# Mutating a minibinder against a polymerase nucleotidyl transferase domain protein

The target is a polymerase nucleotidyl transferase domain-containing protein from unclassified Eubacteriales, and the sequence here may be just one domain of it. Its binding site spans helices, strands and loops, and mixes hydrophobic side chains with acidic and basic ones.

Target sequence: MDKKNIFEEINKLVNKIKQQFITEDIILFGSYAHGNPTENSDIDLCIIIGKNNLRKIEILKEIRRSLIKITTKSIDILVYDKDEFMERSALKSTFEYKIKNEGVKVG

Starting minibinder, 63 residues: SLEAKKERVINRLVKEVKKGKLSEADFEILKKVVEEGDEEDVEMMLAIKSPEKLIAFLKMLAN

Predicted complex (target, then binder):
């Protein structure tokens, strides 16, 4: 998939997420953010969610269900509250640190 | 079966413990997350191919 097409697809995904939930930030990570993606690469999204009354797993499921209708690519989603992400990403040994320092803000 | 799918995820975590990539303490926490998952939860877990992403995903759910 060429670079223009993937950015257009990611923008569609970001817009859909923002229609469903208040978000503080959406970060693209993994091979599409800074690596060498292949045709089989996942789209990896880290969503920092705003105030809501749902459990993270319920938010994740609702988002995933809506996004699979928009794209044929595999999507991996992580959902965090703002304070949680800030705490975890401050620790150099965590995956969240990698997301914060290697990811690309897309929404 | 759901129990077989859970066992497949748990076996992936056991491999990471043996590699030193996941502590035994964390393994017990994440194992419980897997065991408490419904079919949709476990299908999401199985769809994650990267062990590092799977661990991050399960840790996110544990919190």

All structures are computer models, and the effects on binding are predicted from them, not measured.

At the start, binder helix 3 and the loop before it face the target helix bearing Lys61 and Arg65. Binder helix 4 lies across target Ile57, Leu60, Leu78 and Phe95 and forms salt bridges nearby. Each variant is made from, and compared with, the parent, meaning the best design so far.

## F57V and N63K

For binding to the target, F57V with N63K is predicted to be harmful. Binder Phe57 rests against target Leu60 and Leu78, whereas the smaller valine reaches only Leu78. At the binder's C-terminus, Lys63 stays against target Glu84 but lacks the hydrogen bond that Asn63 makes. The backbone hydrogen bond from binder Met60 to target Lys56 also disappears. Either mutation could be responsible.

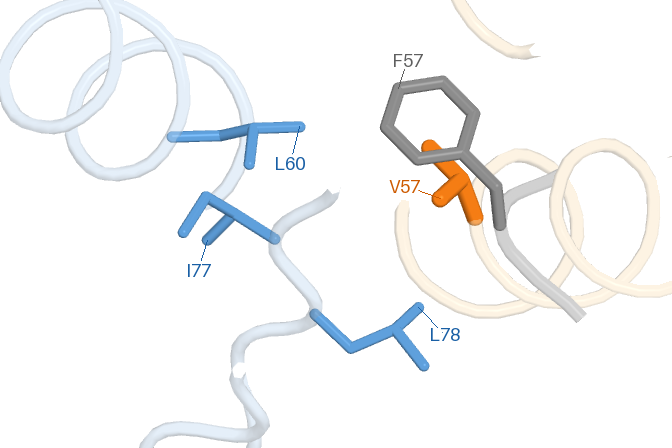
F57V near target Leu60, Ile77 and Leu78, with the old side chain in gray, the new one in orange and target residues in blue. Here and below, any dashes link polar atoms that lie close in one sampled model; the discussion ignores those that don't recur across predictions.

## D38T

With D38T introduced, the predicted affinity of the binder falls. Asp38, in the loop before binder helix 3, forms a salt bridge with target Lys61, while neutral threonine only grazes that lysine. The missing charge pair is the likely cost, although binder Met60 also loses its hydrogen bond to target Lys56.

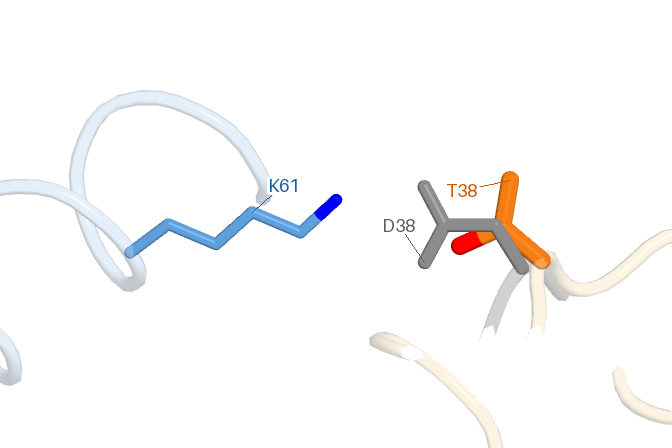
D38T beside target Lys61.

## M44E and A56K

The M44E/A56K variant is expected to bind far less strongly, and it cannot be placed reliably on the target. In the parent, Met44 of helix 3 lies against target Leu60, Lys61 and Arg64, and Ala56 of helix 4 meets target Phe95. Both mutations put a charge where a nonpolar side chain packs, which may be costly because charged groups resist giving up water. Their effects cannot be separated.

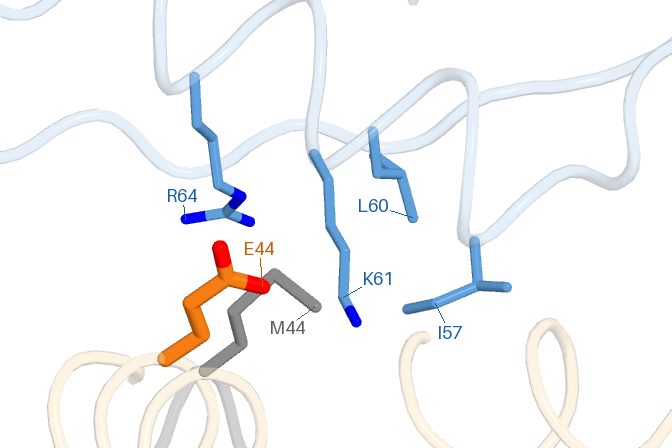
M44E among target Ile57, Leu60, Lys61 and Arg64.

## L61A

Compared with the parent, L61A produces roughly equivalent predicted binding. Leu61, near the end of binder helix 4, leans on target Ile57, which alanine hardly reaches. Binder Phe57 and Met60 pick up contact with Ile57, perhaps compensating. The hydrogen bond from Met60 to target Lys56 is lost here too, so that loss need not be damaging. The parent keeps leucine.

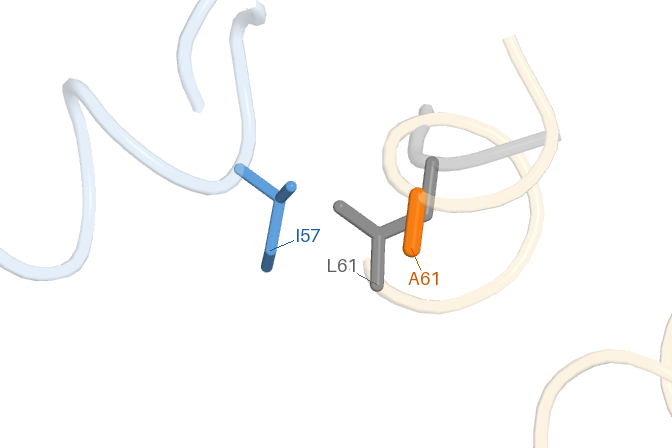
L61A next to target Ile57.

## E40Y

In mutant E40Y, modelled binding is diminished. Glu40 on binder helix 3 lies along target Lys61 and forms a salt bridge with target Arg65. Tyrosine keeps the Lys61 contact but has no charge to offer the arginine, and binder Met60 again loses its hydrogen bond. This basic stretch of the target seems to prefer an acid to an aromatic ring.

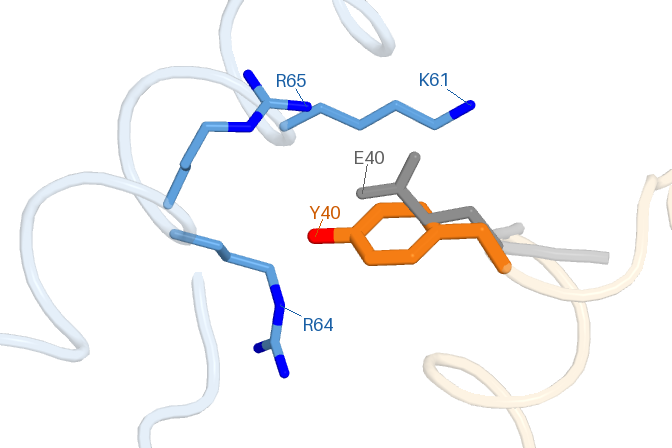
E40Y with target Lys61, Arg64 and Arg65.

## K53L and A56I

Together, K53L and A56I are predicted to be very harmful to binding, and the variant has no dependable modelled complex. On the parent's helix 4, Lys53 forms salt bridges with target Asp42, Asp44 and Asp76, and Ala56 sits against target Phe95. Leucine cannot form those bridges, and the branched isoleucine may crowd Phe95. This variant alone cannot show which matters.

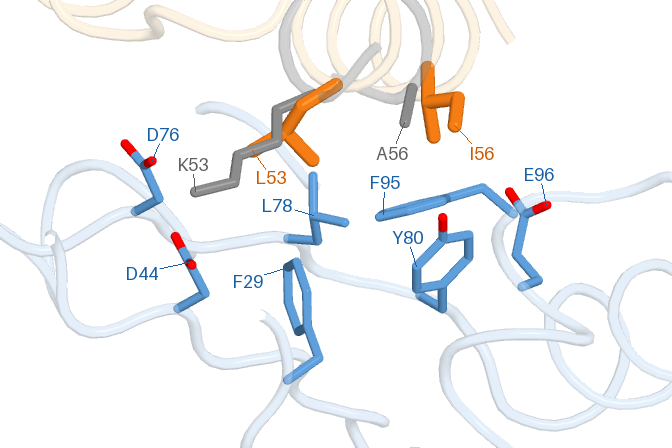
K53L and A56I amid target Phe29, Asp44, Asp76, Leu78 and Phe95.

## K53L

With K53L introduced alone, predicted affinity rises, and the variant becomes the parent. Binder Leu53 gives up the salt bridges and nestles against target Phe29, Asp76, Leu78 and Phe95. Meanwhile Lys49, in a binder loop, takes over the pairing with target Asp42 and hydrogen-bonds to the backbone of target Asn40.

Covering this largely hydrophobic patch is probably worth more than the old salt bridges, especially with another lysine serving Asp42. The result also points to A56I as the trouble in the preceding variant.

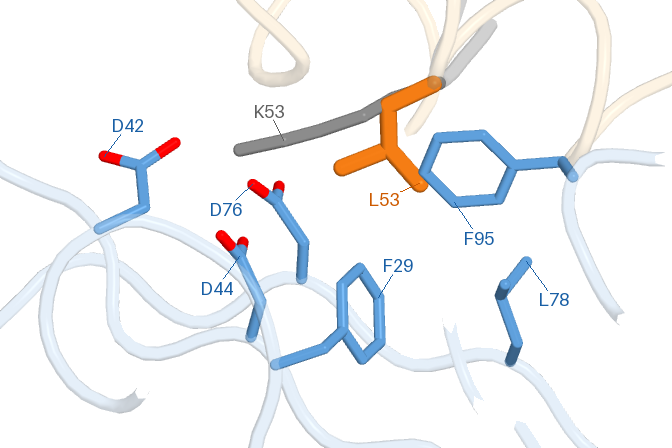
K53L surrounded by target Phe29, Asp42, Asp44, Asp76, Leu78 and Phe95.

## D38E and E52K

The D38E/E52K variant is expected to bind much less strongly, and its position on the target is uncertain. In the parent, Glu52 of helix 4 touches target Phe95 and pairs with target Lys98, so a lysine there would turn attraction into repulsion. D38E keeps the charge facing target Lys61 but lengthens the side chain. The reversal is the likelier cause on chemical grounds, though it is not isolated.

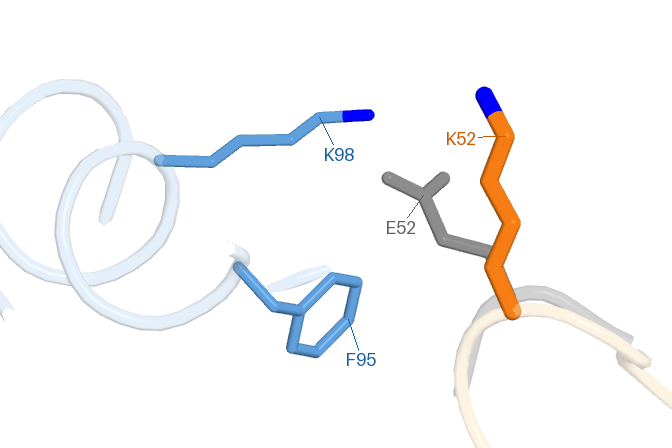
E52K beside target Phe95 and Lys98.

## F57Y

Relative to the parent, F57Y produces far looser predicted binding, with no trustworthy arrangement of the two proteins. Tyrosine adds only a hydroxyl to binder Phe57, whose ring lies on target Leu60 and Leu78. These nonpolar side chains offer no hydrogen-bond partner and may leave no room for the extra group.

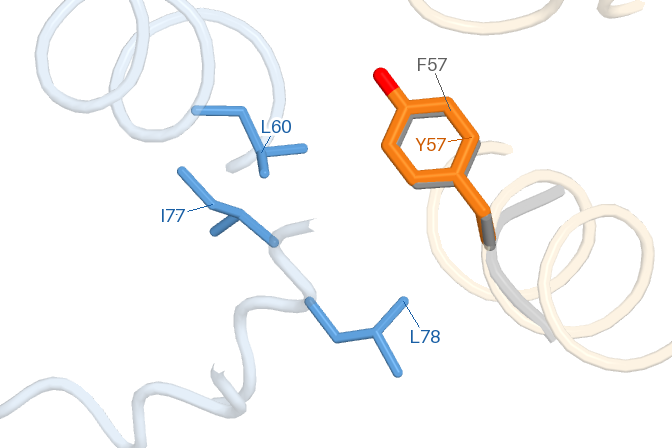
F57Y with target Leu60, Ile77 and Leu78.

## I48Y and L61M

In mutant I48Y/L61M, computed binding is diminished. Binder loop residue Ile48 only brushes target Asp76, whereas tyrosine lies against it and hydrogen-bonds to the backbone of target Ile77. Binder Met61 retains the contact with target Ile57.

Elsewhere, helix 4 gains some packing, but binder Asp38 loses its salt bridge to target Lys61, and binder Met44 and Ala56 come away from target Leu60 and Phe95, respectively. These losses may outweigh the gains, but they cannot be assigned to either mutation.

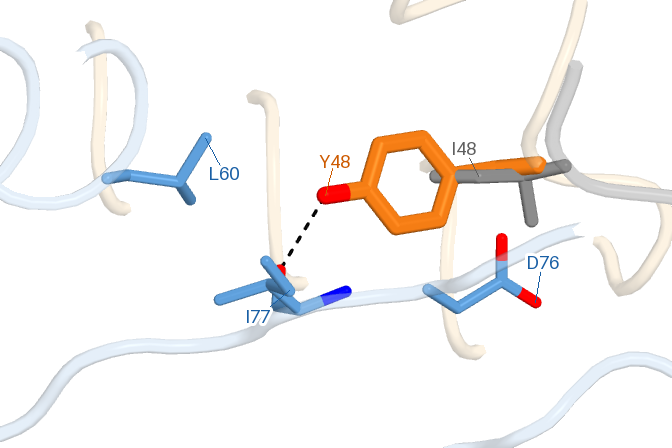
I48Y near target Leu60, Asp76 and Ile77.

## D41F

For binding to the target, D41F is predicted to be of little consequence. Asp41 on binder helix 3 forms a salt bridge with target Lys61, and phenylalanine trades this for packing against target Ile57. Binder Leu61 shifts from target Ile57 to Leu60. The hydrophobic contact apparently balances the lost charge pair, and the mutation is not carried forward.

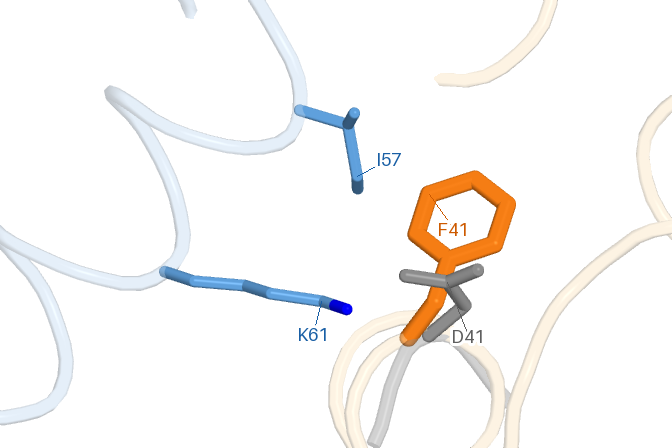
D41F alongside target Ile57 and Lys61.

## A56T and F57V

With A56T and F57V introduced, predicted affinity falls sharply, and no credible complex emerges. Threonine adds polarity and a branch where binder Ala56 meets target Phe95. Valine removes the ring that spans target Leu60 and Leu78. Too much bulk at one position and too little at the next would fit the earlier variants, although the share of each is unknown.

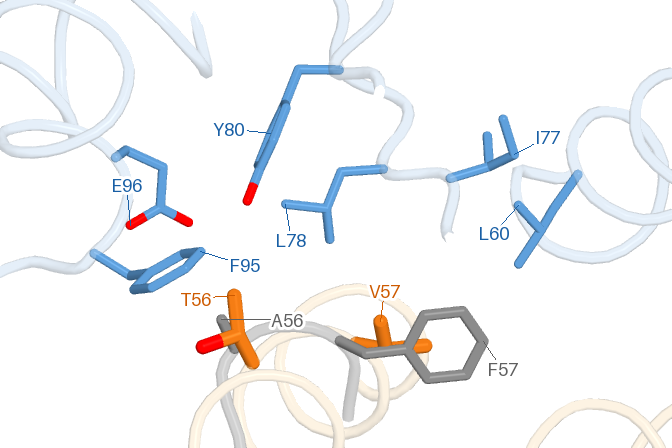
A56T and F57V with target Leu60, Leu78, Tyr80 and Phe95.

## A47S

The A47S variant is expected to bind more strongly, and it becomes the parent. Ala47, at the end of binder helix 3, makes only glancing contact with target Asp42 and Asp76. Serine stays just as peripheral while also skimming target Arg64. A small hydroxyl may suit these charged surroundings, but the contacts do not explain the gain.

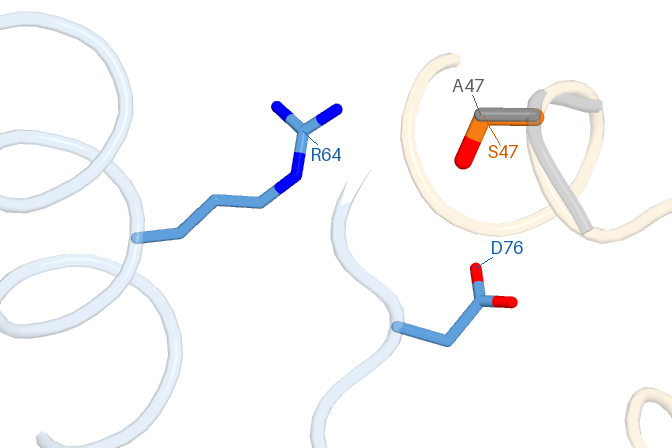
A47S near target Arg64 and Asp76.

## S47A and F57I

Compared with the parent, S47A with F57I produces much looser predicted binding, and the binder's placement is unreliable. S47A undoes the preceding gain, so it presumably contributes. Earlier designs with Ala47 do settle on the target, however, which casts suspicion on F57I. Branched isoleucine is hydrophobic but probably cannot mimic a flat ring against target Leu60 and Leu78.

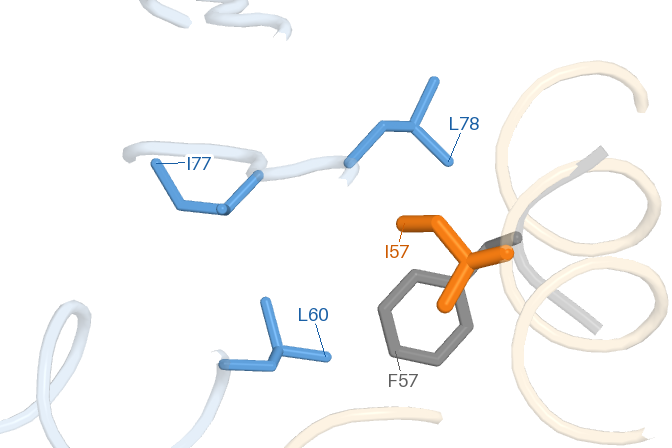
F57I beside target Leu60, Ile77 and Leu78.

## D41E and K49R

In mutant D41E/K49R, predicted binding is enhanced, and both mutations pass into the parent. Binder Glu41 keeps the contact with target Ile57 and the salt bridge with target Lys61, and its longer side chain now also packs along that lysine. Binder Arg49 keeps the salt bridge with target Asp42 and makes a hydrogen bond to the backbone of target Asn40, which Lys49 lacks in the preceding parent. From this pair alone, either could account for the gain.

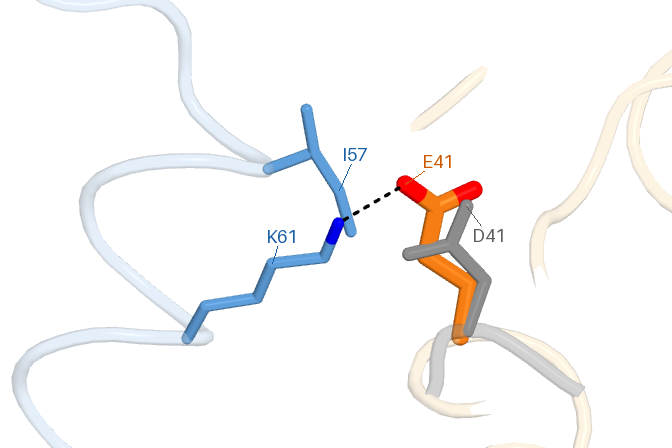
D41E with target Ile57 and Lys61.

## R49K

For binding to the target, the reversion R49K is predicted to be essentially inconsequential. Lysine in this binder loop makes the same bonds as arginine, to target Asp42 and the backbone of Asn40. Either base seems to serve, which suggests that D41E supplies most of the preceding gain. The parent retains Arg49.

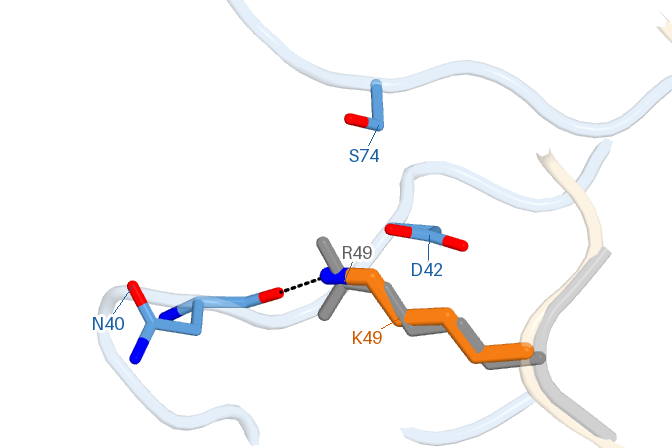
R49K near target Asn40, Asp42 and Ser74.

## I48T

With I48T introduced, computed affinity falls. Isoleucine and threonine at this binder position both make only marginal contact with target Asp76, so direct contacts do not explain the drop. Farther away, binder Met60 loses its hydrogen bond to target Lys56 and its packing against target Tyr80. Ile48 may help position helix 4 from within the binder.

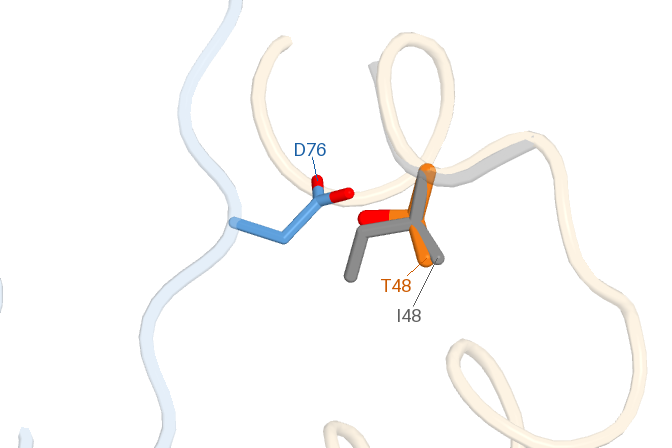
I48T next to target Asp76.

## D38N and E52I

The D38N/E52I variant is expected to bind far less strongly. Binder Asn38 resembles aspartate in shape but is neutral, and it scarcely meets target Lys61. Binder Ile52 still rests on target Phe95 but cannot form the salt bridge with target Lys98. Binder Glu41 also ends up near the like-charged target Glu58. Poorer charge complementarity is the probable cause, although the two mutations cannot be weighed separately.

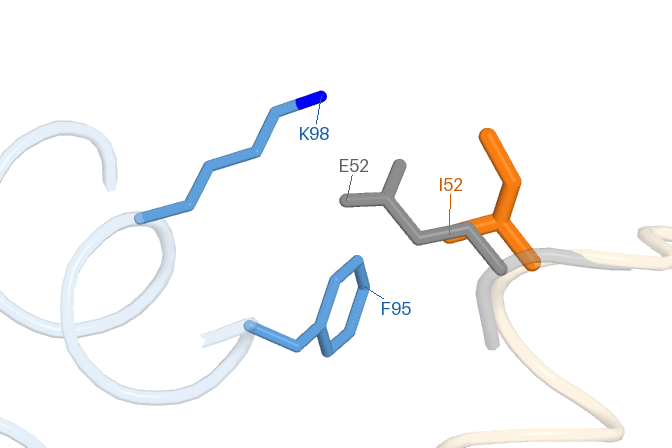
E52I with target Phe95 and Lys98.

## The design with D41E, A47S, K49R and K53L

The best design overall carries D41E, A47S, K49R and K53L. It is predicted to bind far better than the starting minibinder, and its interface is modelled with confidence.

Final sequence: SLEAKKERVINRLVKEVKKGKLSEADFEILKKVVEEGDEEEVEMMLSIRSPELLIAFLKMLAN

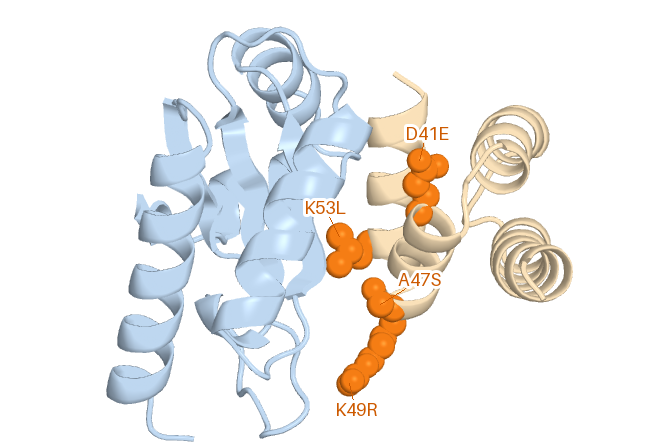
The whole final complex, with the target in pale blue, the binder in pale orange and the side chains changed by D41E, A47S, K49R and K53L as orange spheres.

## What this target wants from a binder

The predictions favor a closely fitted hydrophobic face on binder helix 4. Leu53 covers target Phe29, Leu78 and Phe95, the small Ala56 sits against Phe95, and Phe57 spans target Leu60 and Leu78. Binder Met60 extends this face to target Val79 and Tyr80, though no variant tests it. Binder Leu61 tolerates trimming to alanine.

Around that face, the predictions favor complementary charges. Binder Asp38 and Glu41 pair with target Lys61, binder Glu40 with target Arg65, and binder Glu52 with target Lys98. Position 41 appears to do best with glutamate, which combines charge and packing. Either lysine or arginine at binder position 49 serves target Asp42, and nearby the preferred residues are serine at 47 and isoleucine at 48.

The models argue against removing the acids at binder positions 38 and 40, and against replacing Phe57, even with tyrosine. Enlarging Ala56, putting a charge at 44 and neutralizing or reversing Glu52 also look best avoided, although that evidence comes from variants with paired mutations.